Fitting an antibody to a winged helix-turn-helix protein

How does an antibody grip a surface where greasy helical side chains sit beside positive charges and exposed backbone? It has to cover the first while finding polar partners for the rest. That was the problem posed by our target, a winged helix-turn-helix domain-containing protein from Aureimonas. Every structure and every change in binding here was predicted by computer, and none was checked by experiment.

Target sequence: MAERAQDKLFLDDKEIAARLGVRAAMFPSIAQVLEKDGFPRRDPLFEDKRYWPACRSYLDRRQGVRQDDDGALPLNPDGKENWS

Starting antibody Fv: VH: QVQLVESGGGVVRPGRSLRLSCAASGFTFSKSIMNWVRQAPGKGLEWVAYITSDGSDRYYRDSVKGRFTISRDDSKNTLYLQMNSLRTEDTAVYYCARDKDFSVDGGIIIHSIAVWGLGTTVTVSS VL: DIVMTQSPLSLSVTPGEPASISCRSSQSLVNFFGMSLVDWYLQKPGHSPQLLIYLVSKRFSGVPDRFSGSGSGTEYTLKISRVEAEDVGVYYCMQQTSDRYTFGQGTKLEIK

Predicted starting complex, target first:
Amino acid sequence: MAERAQDKLFLDDKEIAARLGVRAAMFPSIAQVLEKDGFPRRDPLFEDKRYWPACRSYLDRRQGVRQDDDGALPLNPDGKENWS
Amino acid sequence: QVQLVESGGGVVRPGRSLRLSCAASGFTFSKSIMNWVRQAPGKGLEWVAYITSDGSDRYYRDSVKGRFTISRDDSKNTLYLQMNSLRTEDTAVYYCARDKDFSVDGGIIIHSIAVWGLGTTVTVSS
Amino acid sequence: DIVMTQSPLSLSVTPGEPASISCRSSQSLVNFFGMSLVDWYLQKPGHSPQLLIYLVSKRFSGVPDRFSGSGSGTEYTLKISRVEAEDVGVYYCMQQTSDRYTFGQGTKLEIK
Repeated sequence: MAERAQDKLFLDDKEIAARLGVRAAMFPSIAQVLEKDGFPRRDPLFEDKRYWPACRSYLDRRQGVRQDDDGALPLNPDGKENWS
Repeated sequence: QVQLVESGGGVVRPGRSLRLSCAASGFTFSKSIMNWVRQAPGKGLEWVAYITSDGSDRYYRDSVKGRFTISRDDSKNTLYLQMNSLRTEDTAVYYCARDKDFSVDGGIIIHSIAVWGLGTTVTVSS
Repeated sequence: DIVMTQSPLSLSVTPGEPASISCRSSQSLVNFFGMSLVDWYLQKPGHSPQLLIYLVSKRFSGVPDRFSGSGSGTEYTLKISRVEAEDVGVYYCMQQTSDRYTFGQGTKLEIK
């Protein structure tokens, strides 16, 4: 089967930022934070791109855990609060 | 003291070119995201373009893509906007604007436009 | 592009009274992190714009606490608890959800 653009498996960081709906300039700090928690790293064998299905799975879990867990861990606009 | 001083505005006919400059001081220019934002006479604000701190990425509103080029020269602390194929609808005050970094959510950095120049006026008329 | 629609486009307020300005987006502004990258700006007459609020609700340095922001999804609000004469000008919301940013059309605030 031919791979469609929406089925592209490896994305560079600009492509990922666009899918996240954030300015590309935000992505370096996002990636550093998320990689410490298991976000898929860039792969030198694939032009330093990330395996997007794993990225999406990670992001879906992060969003779902925050939404499903207890409602006490919202992504607060001020971003510095800890919720229990 | 952070300052942004725009220059290079003027009156030109449609189809011509202008180059705007923005001289920056009082901050580390090479570490700052820089923007151009314009405001037509009597109208609201309209974002035009931004360039990343290392200059590797440049983003434009659709109506100027292919005609305008944002660039920076970090050795001169200067932001540029090359405006080609000017149209009457490009008539506006053009502001140079600098983002500030804000740390949120355990180390994620967001950027918001926080410092604005005084603007330079571009008039495109026949 | 994401359209930001402000309401009202103009308001006239007696000093000391509250004011509220809303901004509606053509699509949800909530990203994968649950963040809405919405800023508010004030342009005083004859002046360049200035940042008031970033990240929906965070006040920029030096902004009085009578200014507050809130919202999520497609609706965002700037409130001024007690309007003062220095608050006169045009207020803009702005979204930076993607790499192409858009402002609302502006809300002119005047003192009666």

Numbering is sequential along each chain. Antibody residues carry VH or VL, and unlabelled residues belong to the target.

In the starting model, VL Phe32 and VL Phe33 lay against Leu20 and Leu59, while CDR-H3 covered Ala25, Met26, Ser29 and Ile30. Arg23, in a target loop, formed a salt bridge with VH Asp99 and hydrogen bonds with VL Gln96 and VL Tyr101. Each mutant was built on the current lead and compared with it.

The first mutant, VL Asp99Asn in CDR-L3, ranked better than the start. The aspartate had only grazed Arg23 and Ala24, whereas the asparagine hydrogen-bonded to the Ala24 backbone. The pose also shifted, adding a backbone bond between VL Thr97 and Arg23 and parting VH Ile110 from Met26, so the benefit may not have been local. This became the current lead.

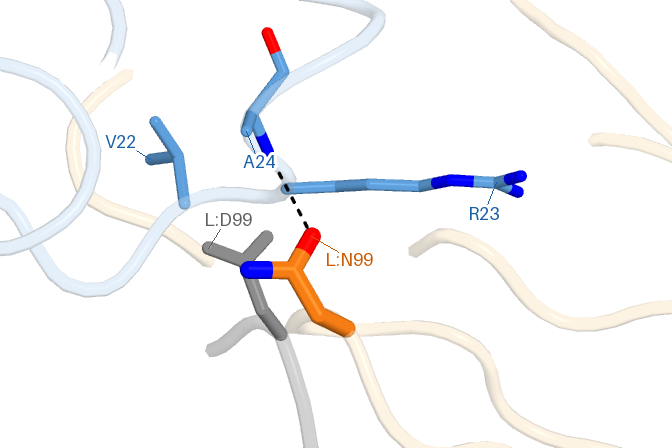
VL Asp99Asn, with the old side chain in gray, the new one in orange and target Val22, Arg23 and Ala24 in blue. Throughout, dashed lines are the polar contacts of just the one model drawn; the discussion ignores those that don't recur across predictions.

VH His111Leu, in CDR-H3, scored far below the current lead. The histidine had rested on Ala25 and bonded to Arg23 through its own backbone. With leucine, no reliable pose emerged, which hinted that a plain hydrocarbon could not replace the polar ring.

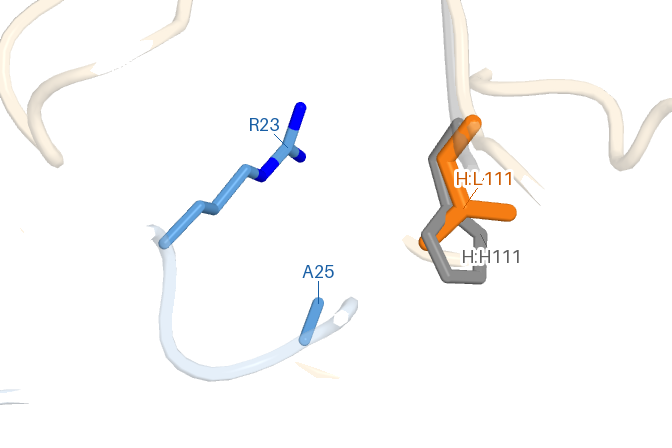
VH His111Leu, laid onto the earlier pose, with target Arg23 and Ala25.

For VH Asp57Glu, in CDR-H2, the predicted effect was negative. Both acids touched Lys14 and formed a salt bridge with it. Elsewhere, VH Ile110 regained Met26, but VL Thr97 lost its bond to Arg23. Perhaps the extra methylene kept the ion pair only by nudging the interface.

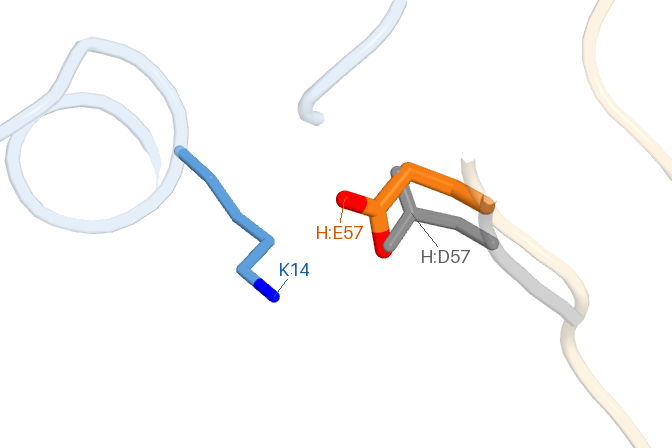
VH Asp57Glu beside target Lys14.

The double mutant VH Tyr59Ile + VH Ile109Val ranked far worse. The CDR-H2 tyrosine had merely brushed Lys14 and Ala24, while the CDR-H3 isoleucine held Ser29 through packing and a backbone hydrogen bond. The mutant could not be placed with confidence, and neither swap could be blamed separately.

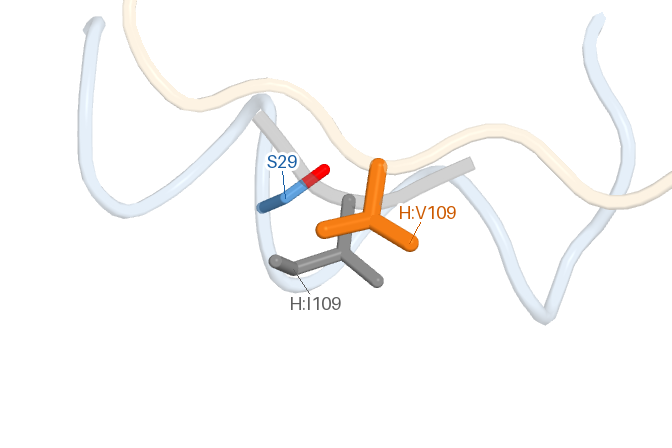
VH Ile109Val beside target Ser29.

VL Ser98Val + VL Asn99Trp was expected to reduce affinity sharply. The serine had scarcely reached Arg23, but the asparagine had bonded to the Ala24 backbone. No dependable complex was found. Two bulkier, greasier residues may have suited this polar stretch poorly.

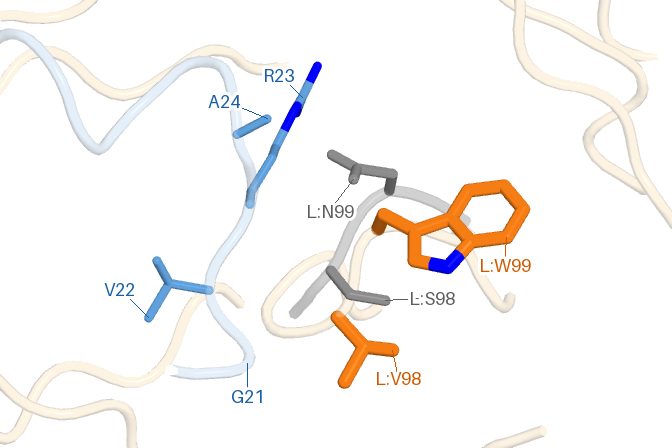
VL Ser98Val + VL Asn99Trp, laid onto the earlier pose, with target Gly21 through Ala24.

VL Gln96Asp, also in CDR-L3, was far inferior by the score. The glutamine had hydrogen-bonded to Arg23, and you might expect an acid to do better, yet the pose became uncertain. Arg23 already had VH Asp99 as a partner, so a second carboxylate may have brought repulsion and a high cost of shedding water.

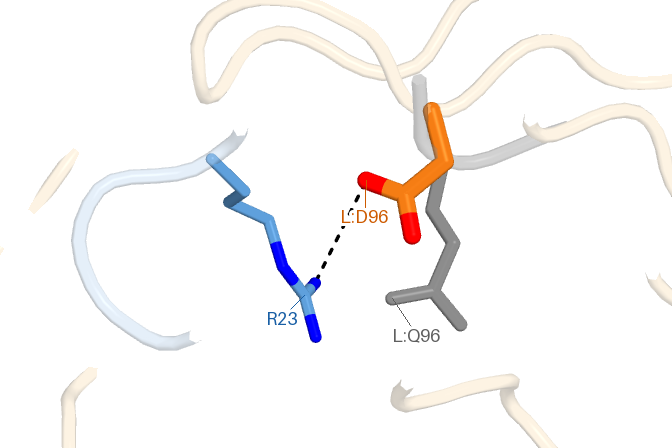
VL Gln96Asp beside target Arg23.

VH His111Gln ranked far worse than the current lead. Glutamine kept the contact with Ala25 but lost the backbone bond to Arg23. VL Thr97 also let go of Arg23, and VL Phe33 of Phe27, although VH Ile110 reached Met26. Polarity alone apparently could not stand in for histidine.

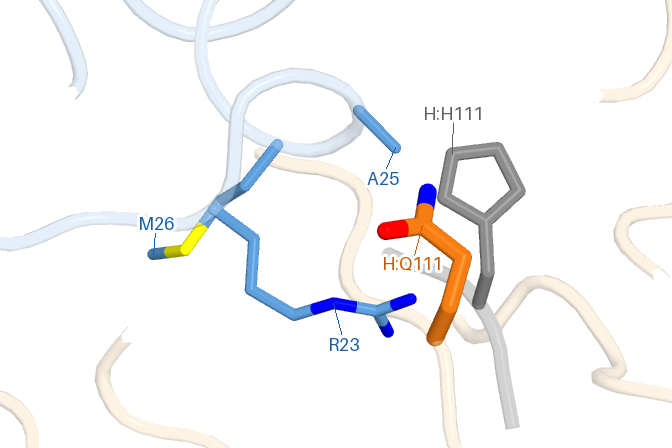
VH His111Gln with target Arg23, Ala25 and Met26.

VL Phe32Ile + VL Ser98Trp scored below the current lead. In CDR-L1, the phenylalanine had spanned Leu20, Leu59 and Gln63, with a backbone bond to the last, whereas isoleucine reached only Leu20. The tryptophan, replacing a nearly idle serine, lay against Gly21 and bonded to its backbone. Losing the phenyl ring plausibly outweighed that gain, though the swaps were not separated here.

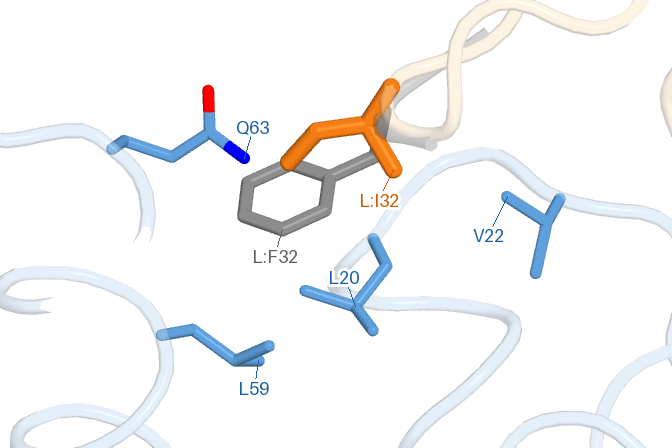
VL Phe32Ile with target Leu20, Val22, Leu59 and Gln63.

The predicted effect of VH His111Tyr was negative. Tyrosine covered Met26 as well as Ala25, but the backbone bonds to Arg23 from this position and from VL Thr97 disappeared, and nearby hydrophobic contacts were reshuffled. The penalty was milder than with leucine or glutamine, perhaps because a flat ring partly mimicked histidine.

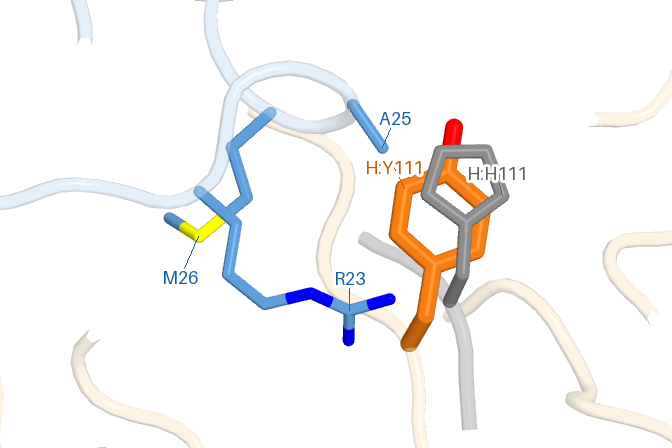
VH His111Tyr with target Arg23, Ala25 and Met26.

VH Ile108Phe + VL Phe32Tyr was expected to enhance affinity. In CDR-H3, isoleucine had touched only Ile30, and phenylalanine added Met26 and Val33. In CDR-L1, tyrosine kept the old contacts, reached Arg62, and gained a backbone-to-backbone bond with Leu20. It also bonded to the Leu59 backbone, presumably through its hydroxyl. Both rings covered more helical surface, although VL Thr97 lost its bond to Arg23. The pair joined VL Asn99 in the current lead.

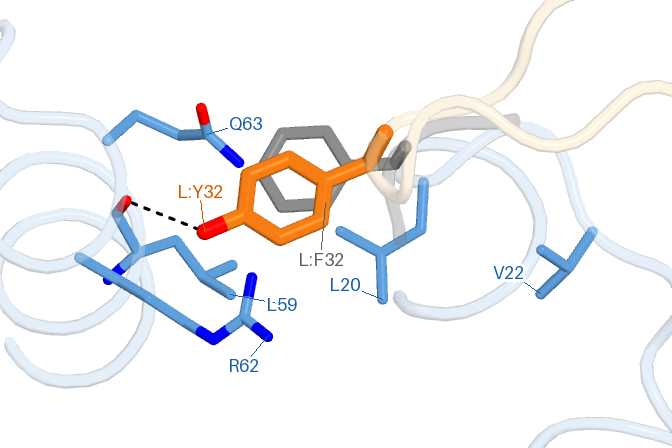
VL Phe32Tyr with target Leu20, Val22, Leu59, Arg62 and Gln63.

The reversal VL Tyr32Phe ranked worse. Removing the hydroxyl cost the bond to the Leu59 backbone and the contact with Arg62, while the Leu20 backbone bond survived. VH Phe108 also slipped off Met26. This single swap showed that the tyrosine contributed in its own right.

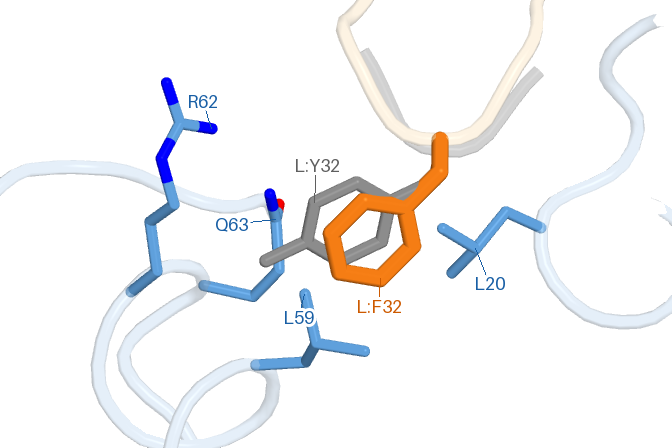
VL Tyr32Phe with target Leu20, Leu59, Arg62 and Gln63.

VL Tyr32Ile scored far below the current lead. Of the tyrosine's network, only the packing against Leu20 and the backbone bond to Gln63 remained, and neighbouring VL Phe33 lost Leu20. A short, branched side chain seemed unable to bridge the helices as a ring did.

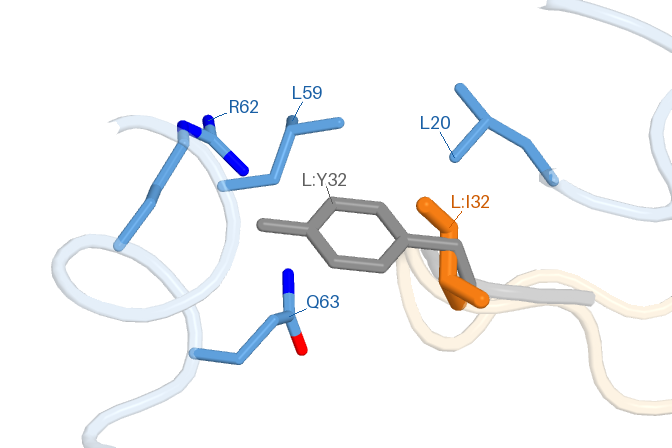
VL Tyr32Ile with target Leu20, Leu59, Arg62 and Gln63.

Another reversal, VL Asn99Asp, ranked about the same. Aspartate now made the same bond to the Ala24 backbone and nestled against Arg23 and Ala24. The earlier advantage of asparagine therefore seemed to depend on the surrounding interface. The current lead kept asparagine.

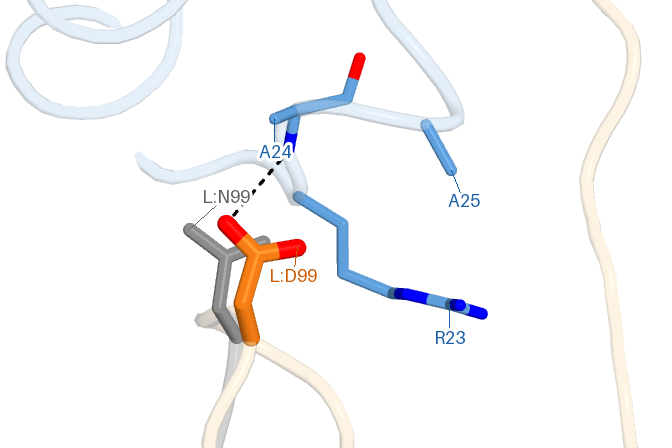
VL Asn99Asp with target Arg23, Ala24 and Ala25.

For VL Asn31Asp + VL Arg100Ser, the predicted effect was strongly negative. The CDR-L1 asparagine had sat against Gly21 and Val22, while the CDR-L3 arginine had no lasting target contact. The mutant gave no trustworthy pose. A charge beside that uncharged patch may have been costly, or the arginine may have supported its own loop.

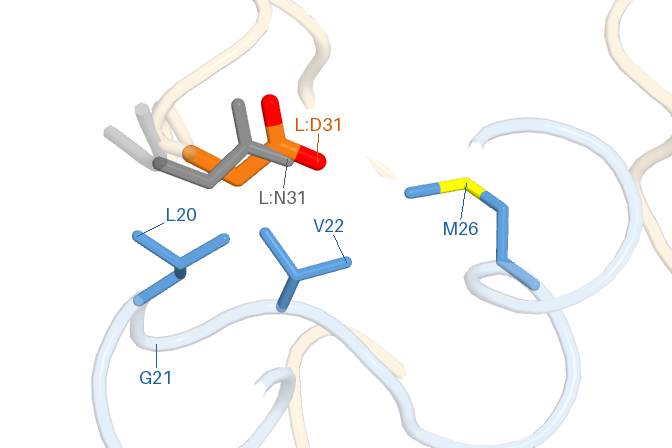
VL Asn31Asp with target Leu20, Gly21, Val22 and Met26.

VL Ser98Thr scored about level with the current lead and was not kept. Serine and threonine both just skimmed Arg23, so the added methyl group apparently had little to act on.

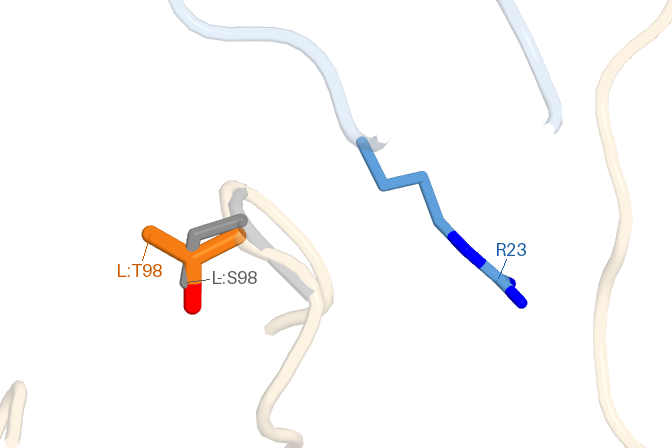
VL Ser98Thr beside target Arg23.

VL Gln96Gly was superior by the score. Glutamine had both touched and hydrogen-bonded to Arg23, and glycine hardly met it, but VL Thr97 next door recovered its backbone bond with that arginine. Extra room or flexibility may have let the loop settle, without the charge that aspartate had brought. This mutant became the current lead.

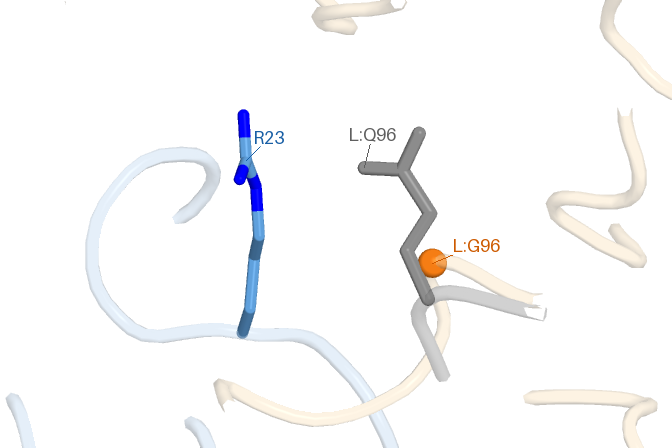
VL Gln96Gly beside target Arg23.

On this background, VH His111Leu ranked far worse. Histidine by now touched only Ala25, whereas leucine contacted Arg23, Ala25 and Met26 and made a backbone bond to Arg23. Alongside gains elsewhere, however, VH Phe108 lost Val33, VL Phe33 lost Leu34 and VL Met35 lost Met26. Leucine may have made its contacts at its neighbours' expense.

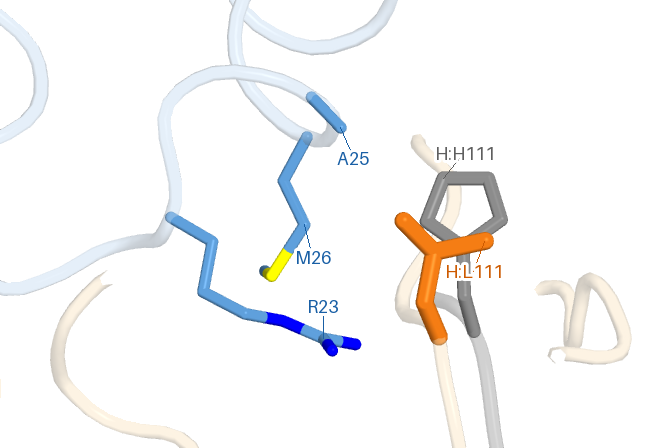
VH His111Leu with target Arg23, Ala25 and Met26.

VH His111Ile was expected to reduce affinity greatly. Isoleucine kept Ala25 and added Met26 and a backbone bond to Arg23, while VL Tyr32 lost Arg62, VL Met35 lost Met26 and VL Thr97 lost its bond to Arg23. The contacts did not fully explain why histidine mattered so much.

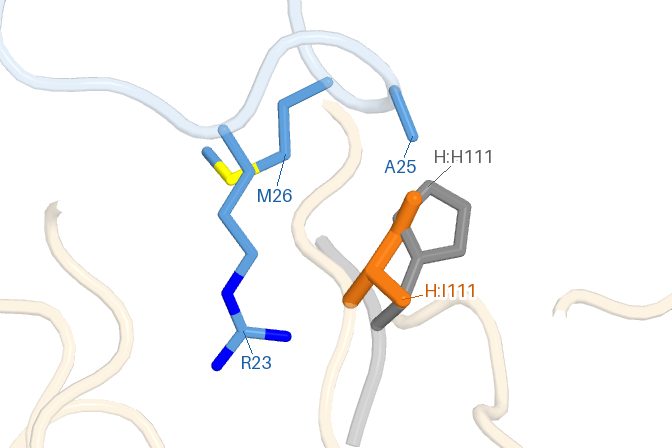
VH His111Ile with target Arg23, Ala25 and Met26.

The best design overall thus carried VH Ile108Phe + VL Phe32Tyr + VL Gln96Gly + VL Asp99Asn. It ranked far better than the start, and its interface was modelled with confidence.

Final sequence: VH: QVQLVESGGGVVRPGRSLRLSCAASGFTFSKSIMNWVRQAPGKGLEWVAYITSDGSDRYYRDSVKGRFTISRDDSKNTLYLQMNSLRTEDTAVYYCARDKDFSVDGGFIIHSIAVWGLGTTVTVSS VL: DIVMTQSPLSLSVTPGEPASISCRSSQSLVNYFGMSLVDWYLQKPGHSPQLLIYLVSKRFSGVPDRFSGSGSGTEYTLKISRVEAEDVGVYYCMQGTSNRYTFGQGTKLEIK

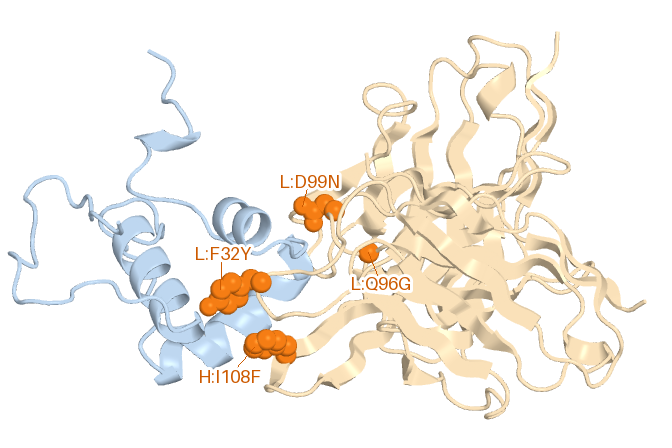
The whole final complex, with the target in pale blue, the antibody in pale orange and the side chains that differ from the start as orange spheres.

So what did this target want from a binder? Over its helices, the predictions favored aromatic rings. At VL position 32, tyrosine ranked above phenylalanine and far above isoleucine, probably because it both spanned Leu20 and Leu59 and bonded to the Leu59 backbone. VL Phe33 and VH Phe108 covered the patch around Ile30, although neither was tested alone.

Around Arg23, the favored arrangement kept VH Asp99 as the counter-charge, VL Tyr101 as a hydrogen-bond partner and VL Thr97 pairing backbone to backbone, with glycine at VL position 96. Lys14 was better served by aspartate than glutamate at VH position 57. VL position 99 accepted asparagine or aspartate once the new rings were present, and VL position 98 accepted serine or threonine.

Above all, the predictions favored keeping VH His111 against Ala25, since every replacement tried ranked worse, even those that touched more of the target. They also argued against an acid at VL position 96 and, less certainly because the swaps came in pairs, against an acid at VL position 31, bulk at VL positions 98 and 99, and trimming VH Tyr59 and VH Ile109.